The target was methylated-DNA--[protein]-cysteine S-methyltransferase from Lactobacillaceae.

Target sequence: MTYYYQHLTLHHDYLIVTNDNGALAFVGSPDAGLAEAGRFGLTSLIDSALAAPAVAGVRALLTGQARRYAGALALTGTAFQQQVWAGLQQIPYGATWTYGQLATAIGRPTAVRAVATAVGKNPAMVVVPCHRVIRSDGQIGQFRGGVAMKRALLVLEAGGVSEF

Starting minibinder sequence: HYSRAEVEDLFFYLITQLNLDFDERQLERFLQDVEDRGGDVTREDLARAFQRQFPDVDFDEILDVVQAFFRFDDDFDFDFQ

A model of the two together, with the target as the first chain:
Amino acid sequence: MTYYYQHLTLHHDYLIVTNDNGALAFVGSPDAGLAEAGRFGLTSLIDSALAAPAVAGVRALLTGQARRYAGALALTGTAFQQQVWAGLQQIPYGATWTYGQLATAIGRPTAVRAVATAVGKNPAMVVVPCHRVIRSDGQIGQFRGGVAMKRALLVLEAGGVSEF
Amino acid sequence: HYSRAEVEDLFFYLITQLNLDFDERQLERFLQDVEDRGGDVTREDLARAFQRQFPDVDFDEILDVVQAFFRFDDDFDFDFQ
Repeated sequence: MTYYYQHLTLHHDYLIVTNDNGALAFVGSPDAGLAEAGRFGLTSLIDSALAAPAVAGVRALLTGQARRYAGALALTGTAFQQQVWAGLQQIPYGATWTYGQLATAIGRPTAVRAVATAVGKNPAMVVVPCHRVIRSDGQIGQFRGGVAMKRALLVLEAGGVSEF
Repeated sequence: HYSRAEVEDLFFYLITQLNLDFDERQLERFLQDVEDRGGDVTREDLARAFQRQFPDVDFDEILDVVQAFFRFDDDFDFDFQ
């Protein structure tokens, strides 16, 4: 399957990838480039303005211009992964859940290690809000884009100022 | 001896790491298989029980994931207290 991409360039550079209908398939880690997308199985990539609306949507989130992404998503994963990512989308802007609360919310309260793993495999970070899941002791936890970016997203959503 | 909750978490960890879909009957058979073995269940036994539900997956690949599960960081314990 062919995917389409453009870069979102702020303080860092982010790869934004869509399917052939412009539905968001992947949001890259800061400065990670095409190689990271390849590790998600996105190997047939074309630089195209088809991705431009997705870039604009993610830019609006990272600059605090919007609280939600209005475009379509086209996430690839197992049924369990899709459940976890759907659960992430229920966490309100500016709120956080623990990994255990997320596991409970998707009807699998015992599967906390599995949920944490699926959260880390989220292909569309920022938009599918894996940054909103933290440890029960209040510590921030892991994030594919790095702990600094996770903290910046949480600060932004709390009404603060962050750079991306 | 592994708790039922921990064995259930292991099942979902395995399908996630191995990129597998499942049905609820595979989960129930896996849980019953492990329970039927009693208190001396080894990691190899867990991998074998999983392979009975996913016979096309290589045993050594399953076992590697089982071993990784038990090396999982304590920071991800239940509810992350």

All structures and effects on binding described here were computed, and none has been tested experimentally.

## Step 1: E6→Q, E8→S, F80→Y

In the starting binder, the first parent, E6 formed a salt bridge with target R113, E8 hydrogen-bonded to target T110, and F80 lay against target Y99, V112 and S136. The predicted outcome for binding was a large loss, so the parent stayed. S8 kept the hydrogen bond, but Q6 and Y80 made no lasting contact. Losing the aromatic packing may have contributed.

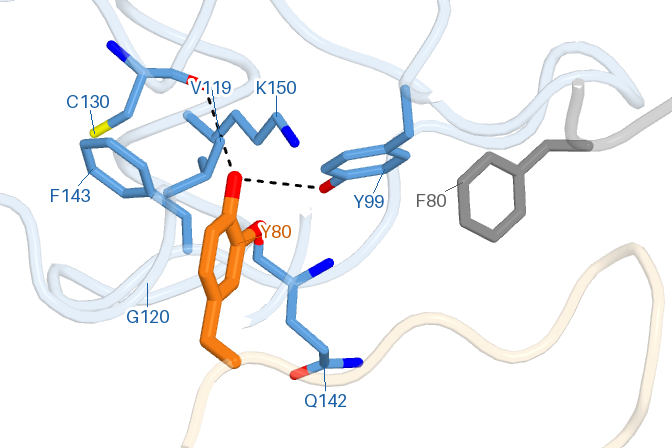
Binder F80→Y near target Y99, Q142 and F143, with the old side chain gray, the new one orange and target residues blue. Here and below, any dashes link polar atoms that lie close in one sampled model; the text follows the consensus of the predictions, so the two can differ.

## Step 2: A5→R, F72→Y

Binder A5, in helix 1, rested on target T110, and loop residue F72 on target R113. These substitutions were predicted to be detrimental and were dropped. R5 still met T110, but the binder shifted, Y72 only grazed R113, and binder E6 lost its salt bridge. Either larger side chain could have caused the shift.

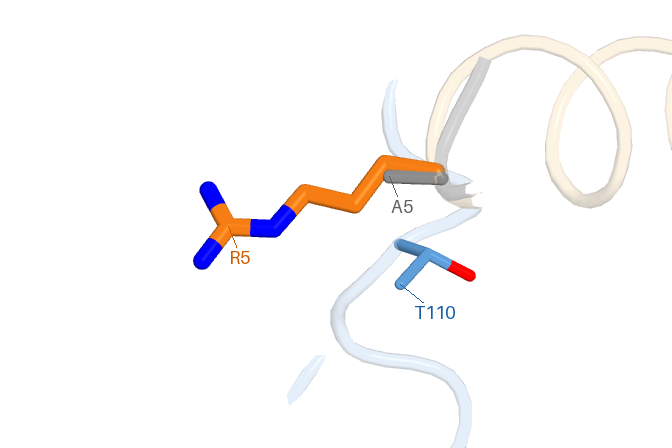
Binder A5→R beside target T110.

## Step 3: E8→G, F80→Y

These substitutions again replaced the binder's hydrogen-bond partner for target T110 and its ring against target Y99, V112 and S136. The variant came out behind the parent in predicted binding. G8 lost contact, while Y80 moved to target T110 and hydrogen-bonded to R113. Glycine may have loosened helix 1, and the added hydroxyl may have favored a different position for the tail.

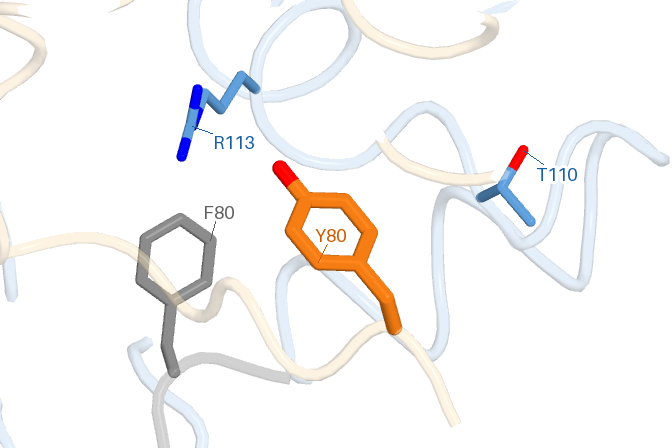
Binder F80→Y with target T110 and R113.

## Step 4: F12→N, D21→A

Binder F12, in helix 1, contacted target F80, R108 and A111, while loop residue D21 touched target T78 and hydrogen-bonded to the A79 backbone. The variant was predicted to be a much weaker binder than the parent. It could not be placed reliably on the target, perhaps because a hydrophobic contact and a polar anchor were removed together.

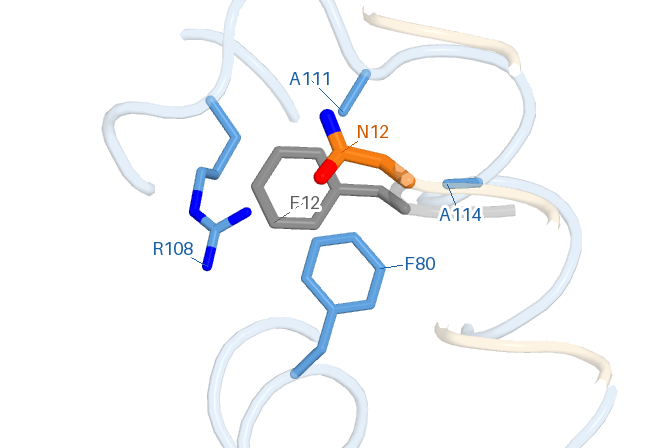
Binder F12→N with target F80, R108, A111 and A114.

## Step 5: F22→H, D77→E

Both binder residues sat in loops, where F22 brushed target R108 and D77 had no regular partner. The binder ended up with better predicted binding and became the parent. H22 and E77 remained just as peripheral, so their own contacts did not explain the gain. Binder F80 gained packing against target G120 and Q142, suggesting an indirect effect.

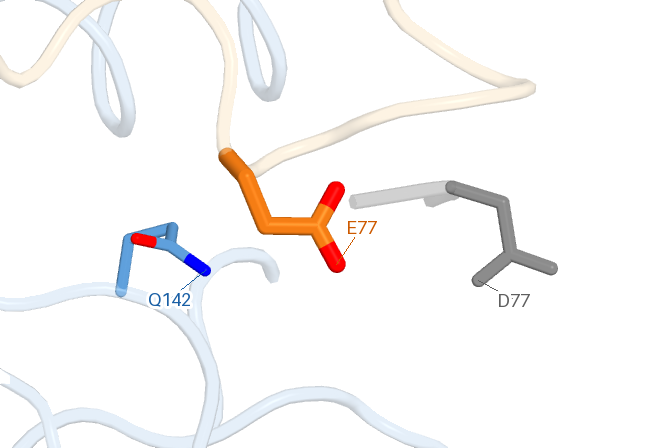
Binder D77→E with target Q142.

## Step 6: F69→W, F76→G

Binder F69, in helix 4, held target R113 through packing and a backbone hydrogen bond, and loop residue F76 leaned on target R135. The variant was predicted to lose much affinity and was discarded. W69 preserved both interactions, whereas G76 only skimmed target V112, R113 and A116. Glycine was the likelier cause, since it removed a ring and added flexibility.

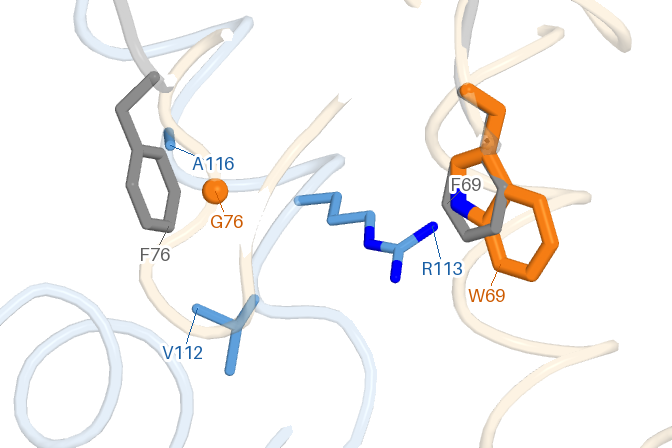
Binder F76→G and F69→W with target V112, R113 and A116.

## Step 7: F12→L, I15→T, F69→W

Binder F12 lay against target F80, R108 and A111, I15 grazed target F80, and F69 held target R113. The computed outcome was a gain, and all three substitutions entered the parent.

L12 still met target F80 and R108, T15 brushed target T78, and W69 kept its hold. Binder T16 and N19 gained hydrogen bonds to target Q81, perhaps because smaller side chains let helix 1 settle differently. The salt bridge from binder E6 disappeared, so it was evidently dispensable.

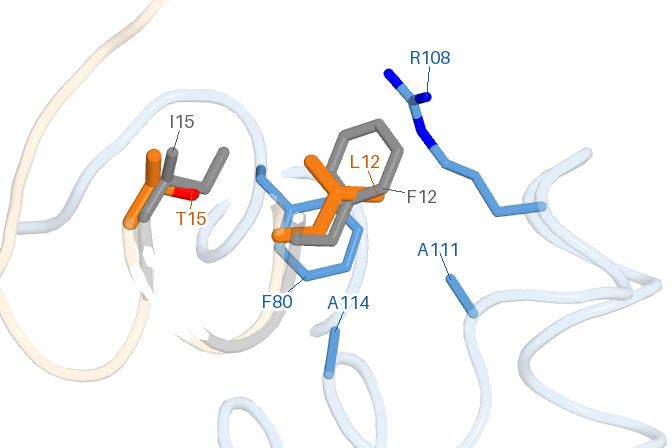
Binder F12→L and I15→T with target F80, R108, A111 and A114.

## Step 8: E8→K, Y13→W, F76→L

In the new parent, E8 formed a salt bridge with target R108, Y13 covered target R113, A114 and T117, and F76 met target Y99, A116 and Q142. The substitutions were predicted to be strongly detrimental, and no reliable placement emerged. Lysine could have repelled R108, tryptophan could have crowded the target helix, and leucine may have replaced the ring poorly.

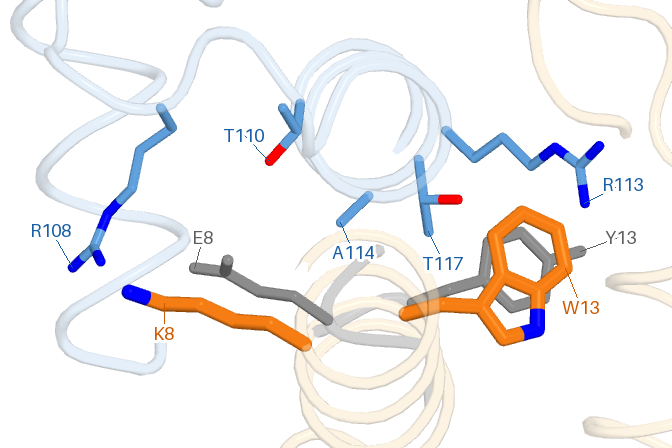
Binder Y13→W and E8→K with target R108, R113, A114 and T117.

## Step 9: F72→V, F80→L

Both binder rings touched target R113, and F72 also reached target A116. In the prediction, the variant fell behind the parent. V72 kept R113 and made a backbone hydrogen bond to it but lost A116, while L80 only brushed target R144. The smaller side chains probably covered this surface less well.

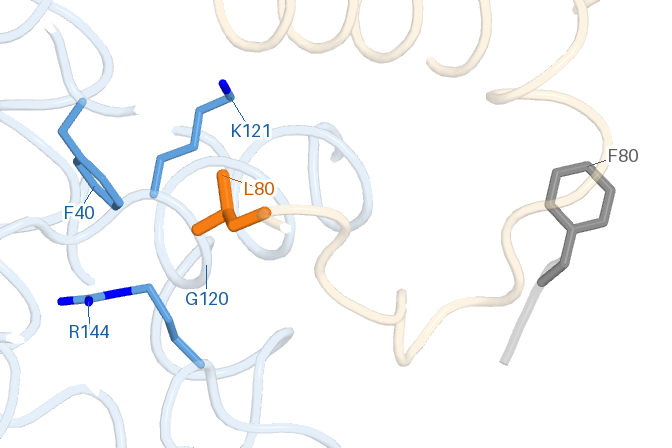
Binder F80→L with target F40, G120, K121 and R144.

## Step 10: N19→H, F76→S, F78→M

Among these binder loop residues, N19 hydrogen-bonded to target Q81, F76 contacted target Y99, A116 and Q142, and F78 grazed target R135. The variant was modelled as a far weaker binder than the parent. H19 moved to target K121, S76 made a backbone hydrogen bond to R135, and M78 reached Y99. These contacts apparently could not replace the ring at 76 and the hydrogen bonds from binder N19 and T16 to Q81.

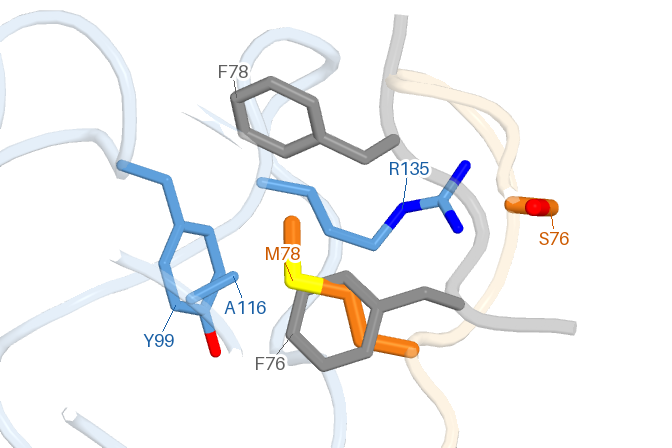
Binder F78→M and F76→S with target Y99, A116 and R135.

## Step 11: D73→S, E77→S

Binder D73 and E77 lightly touched target R113 and R135, respectively. With serines there, the binder ended up with worse predicted binding. S73 had no lasting contact, although S77 hydrogen-bonded to target D137. The acids may have offered the arginines a general electrostatic attraction even without salt bridges.

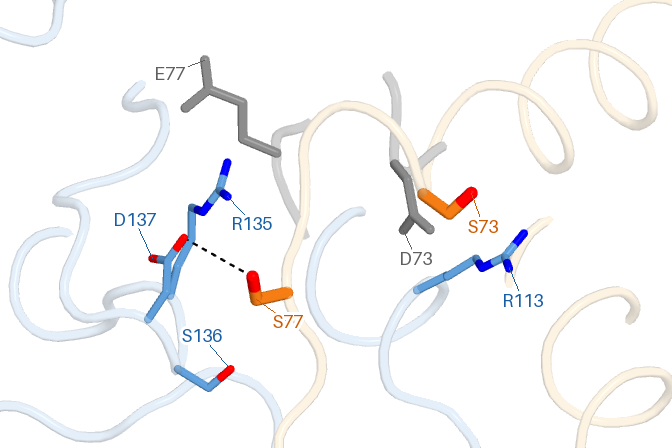
Binder E77→S and D73→S with target R113, R135, S136 and D137.

## Step 12: Y13→H, E77→D

Binder Y13 lay across target R113, A114 and T117, while E77 skimmed target R135. The variant was predicted to gain affinity and became the parent. H13 kept the packing against A114 and T117 and added a hydrogen bond to T117, while the restored D77 had no regular partner. The compact polar ring plausibly helped, though it was not tested alone.

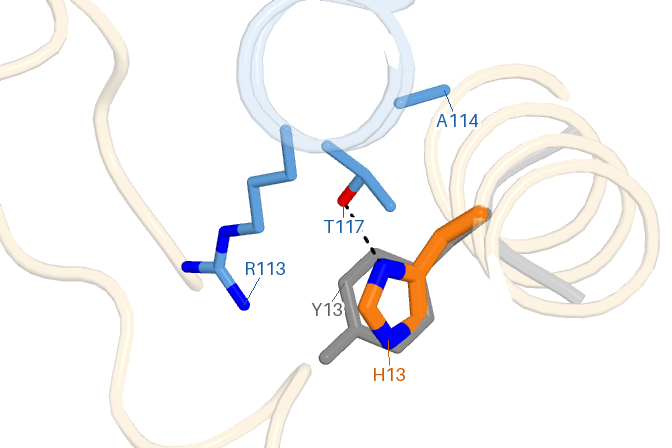
Binder Y13→H with target R113, A114 and T117.

## Step 13: L12→F, H13→F

Binder L12 rested on target F80, and H13 on target A114 and T117. Against the parent, the predicted outcome was a large loss. F12 additionally reached target R108 and F13 reached target R113, but the hydrogen bond to T117 vanished, as did one between binder Q17 and target K121. Extra hydrophobic contact seemingly did not compensate for those polar interactions.

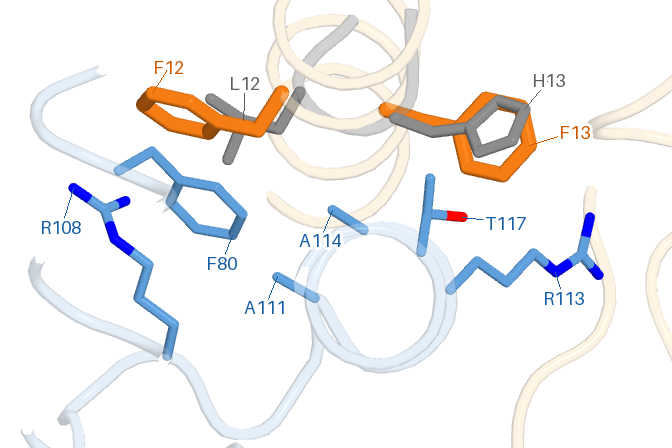
Binder H13→F and L12→F with target F80, R108, R113 and T117.

## Step 14: L20→G, F70→W, D75→Y

Binder L20 and F70 grazed target T78 and R113, respectively. Binder D75 formed a salt bridge with target R135 and a backbone hydrogen bond to S136, close to the like-charged D137. The substitutions were computed to be severely detrimental, leaving the binder's position uncertain. Removing the salt bridge was a plausible cause, but the other changes could have disturbed the fold.

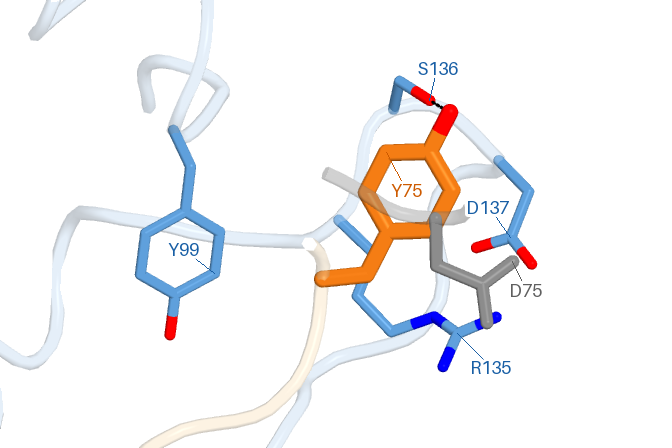
Binder D75→Y with target Y99, R135, S136 and D137.

## Step 15: L20→I, F78→E

Binder L20 brushed target T78, and F78 had no lasting contact. The variant came out about level in predicted binding, and the parent was retained. I20 still brushed T78 and E78 remained free, suggesting that these loop positions contributed little.

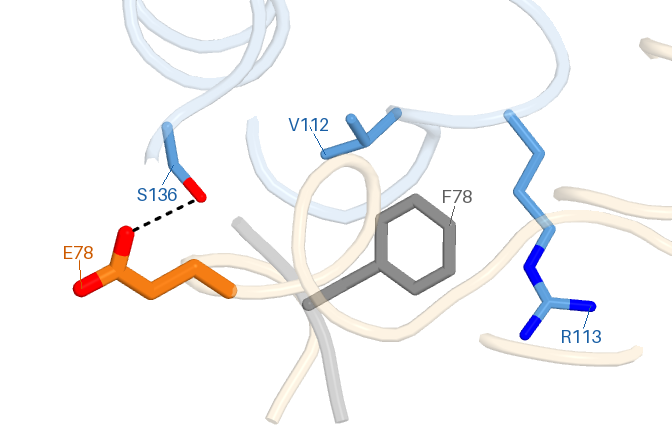
Binder F78→E with target V112, R113 and S136.

## Step 16: D9→Y, N19→L, D77→N

Binder D9, in helix 1, touched target A111 and R113 and hydrogen-bonded to the backbone of R113 and A114. Binder N19 bonded to target Q81, and D77 was free. The variant was predicted to be a much weaker binder and could not be placed with confidence. Aspartate suits exposed backbone amides at the start of a helix, a role tyrosine probably could not fill, and leucine lacks asparagine's hydrogen-bonding group.

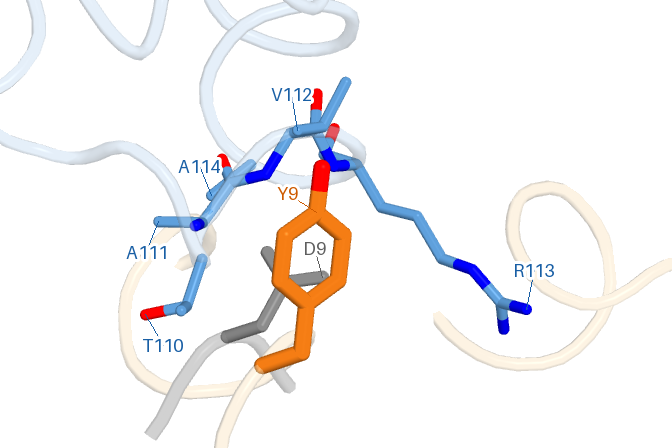
Binder D9→Y with target A111, R113 and A114.

## The resulting design

The best design came from step 12 and was predicted to bind far better than the start. It carried F12→L, Y13→H, I15→T, F22→H and F69→W.

Final sequence: HYSRAEVEDLFLHLTTQLNLDHDERQLERFLQDVEDRGGDVTREDLARAFQRQFPDVDFDEILDVVQAWFRFDDDFDFDFQ

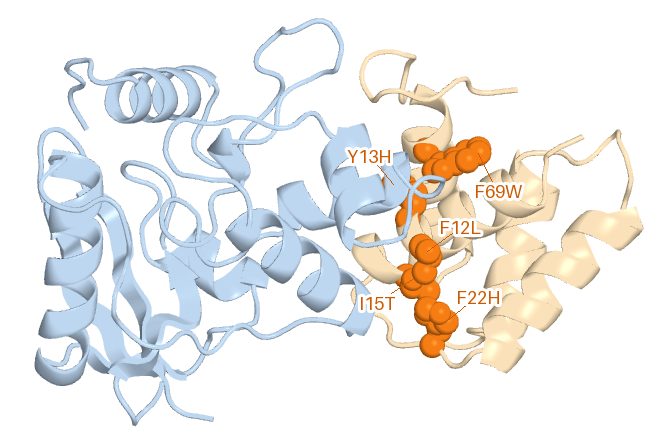
The final complex, with the target pale blue, the binder pale orange and side chains that differ from the start as orange spheres.

Because substitutions always came in groups, preferences at single positions remain inferences. Along binder helix 1, the predictions favored an acid at 8 for target R108, aspartate at 9 for the target backbone at R113 and A114, leucine at 12 against target F80, and histidine at 13 for target T117. Binder T16, Q17, N19 and D21 added hydrogen bonds to target Q81, K121 and A79.

Toward the binder's other end, the predictions favored aromatic rings at 69 and 72 against target R113, aspartate at 75 for target R135, and phenylalanine at 76 against target Y99. They disfavored variants that put tryptophan or phenylalanine at 13, removed acids near the target's arginines, or replaced the binder's phenylalanines at 72, 76 or 80.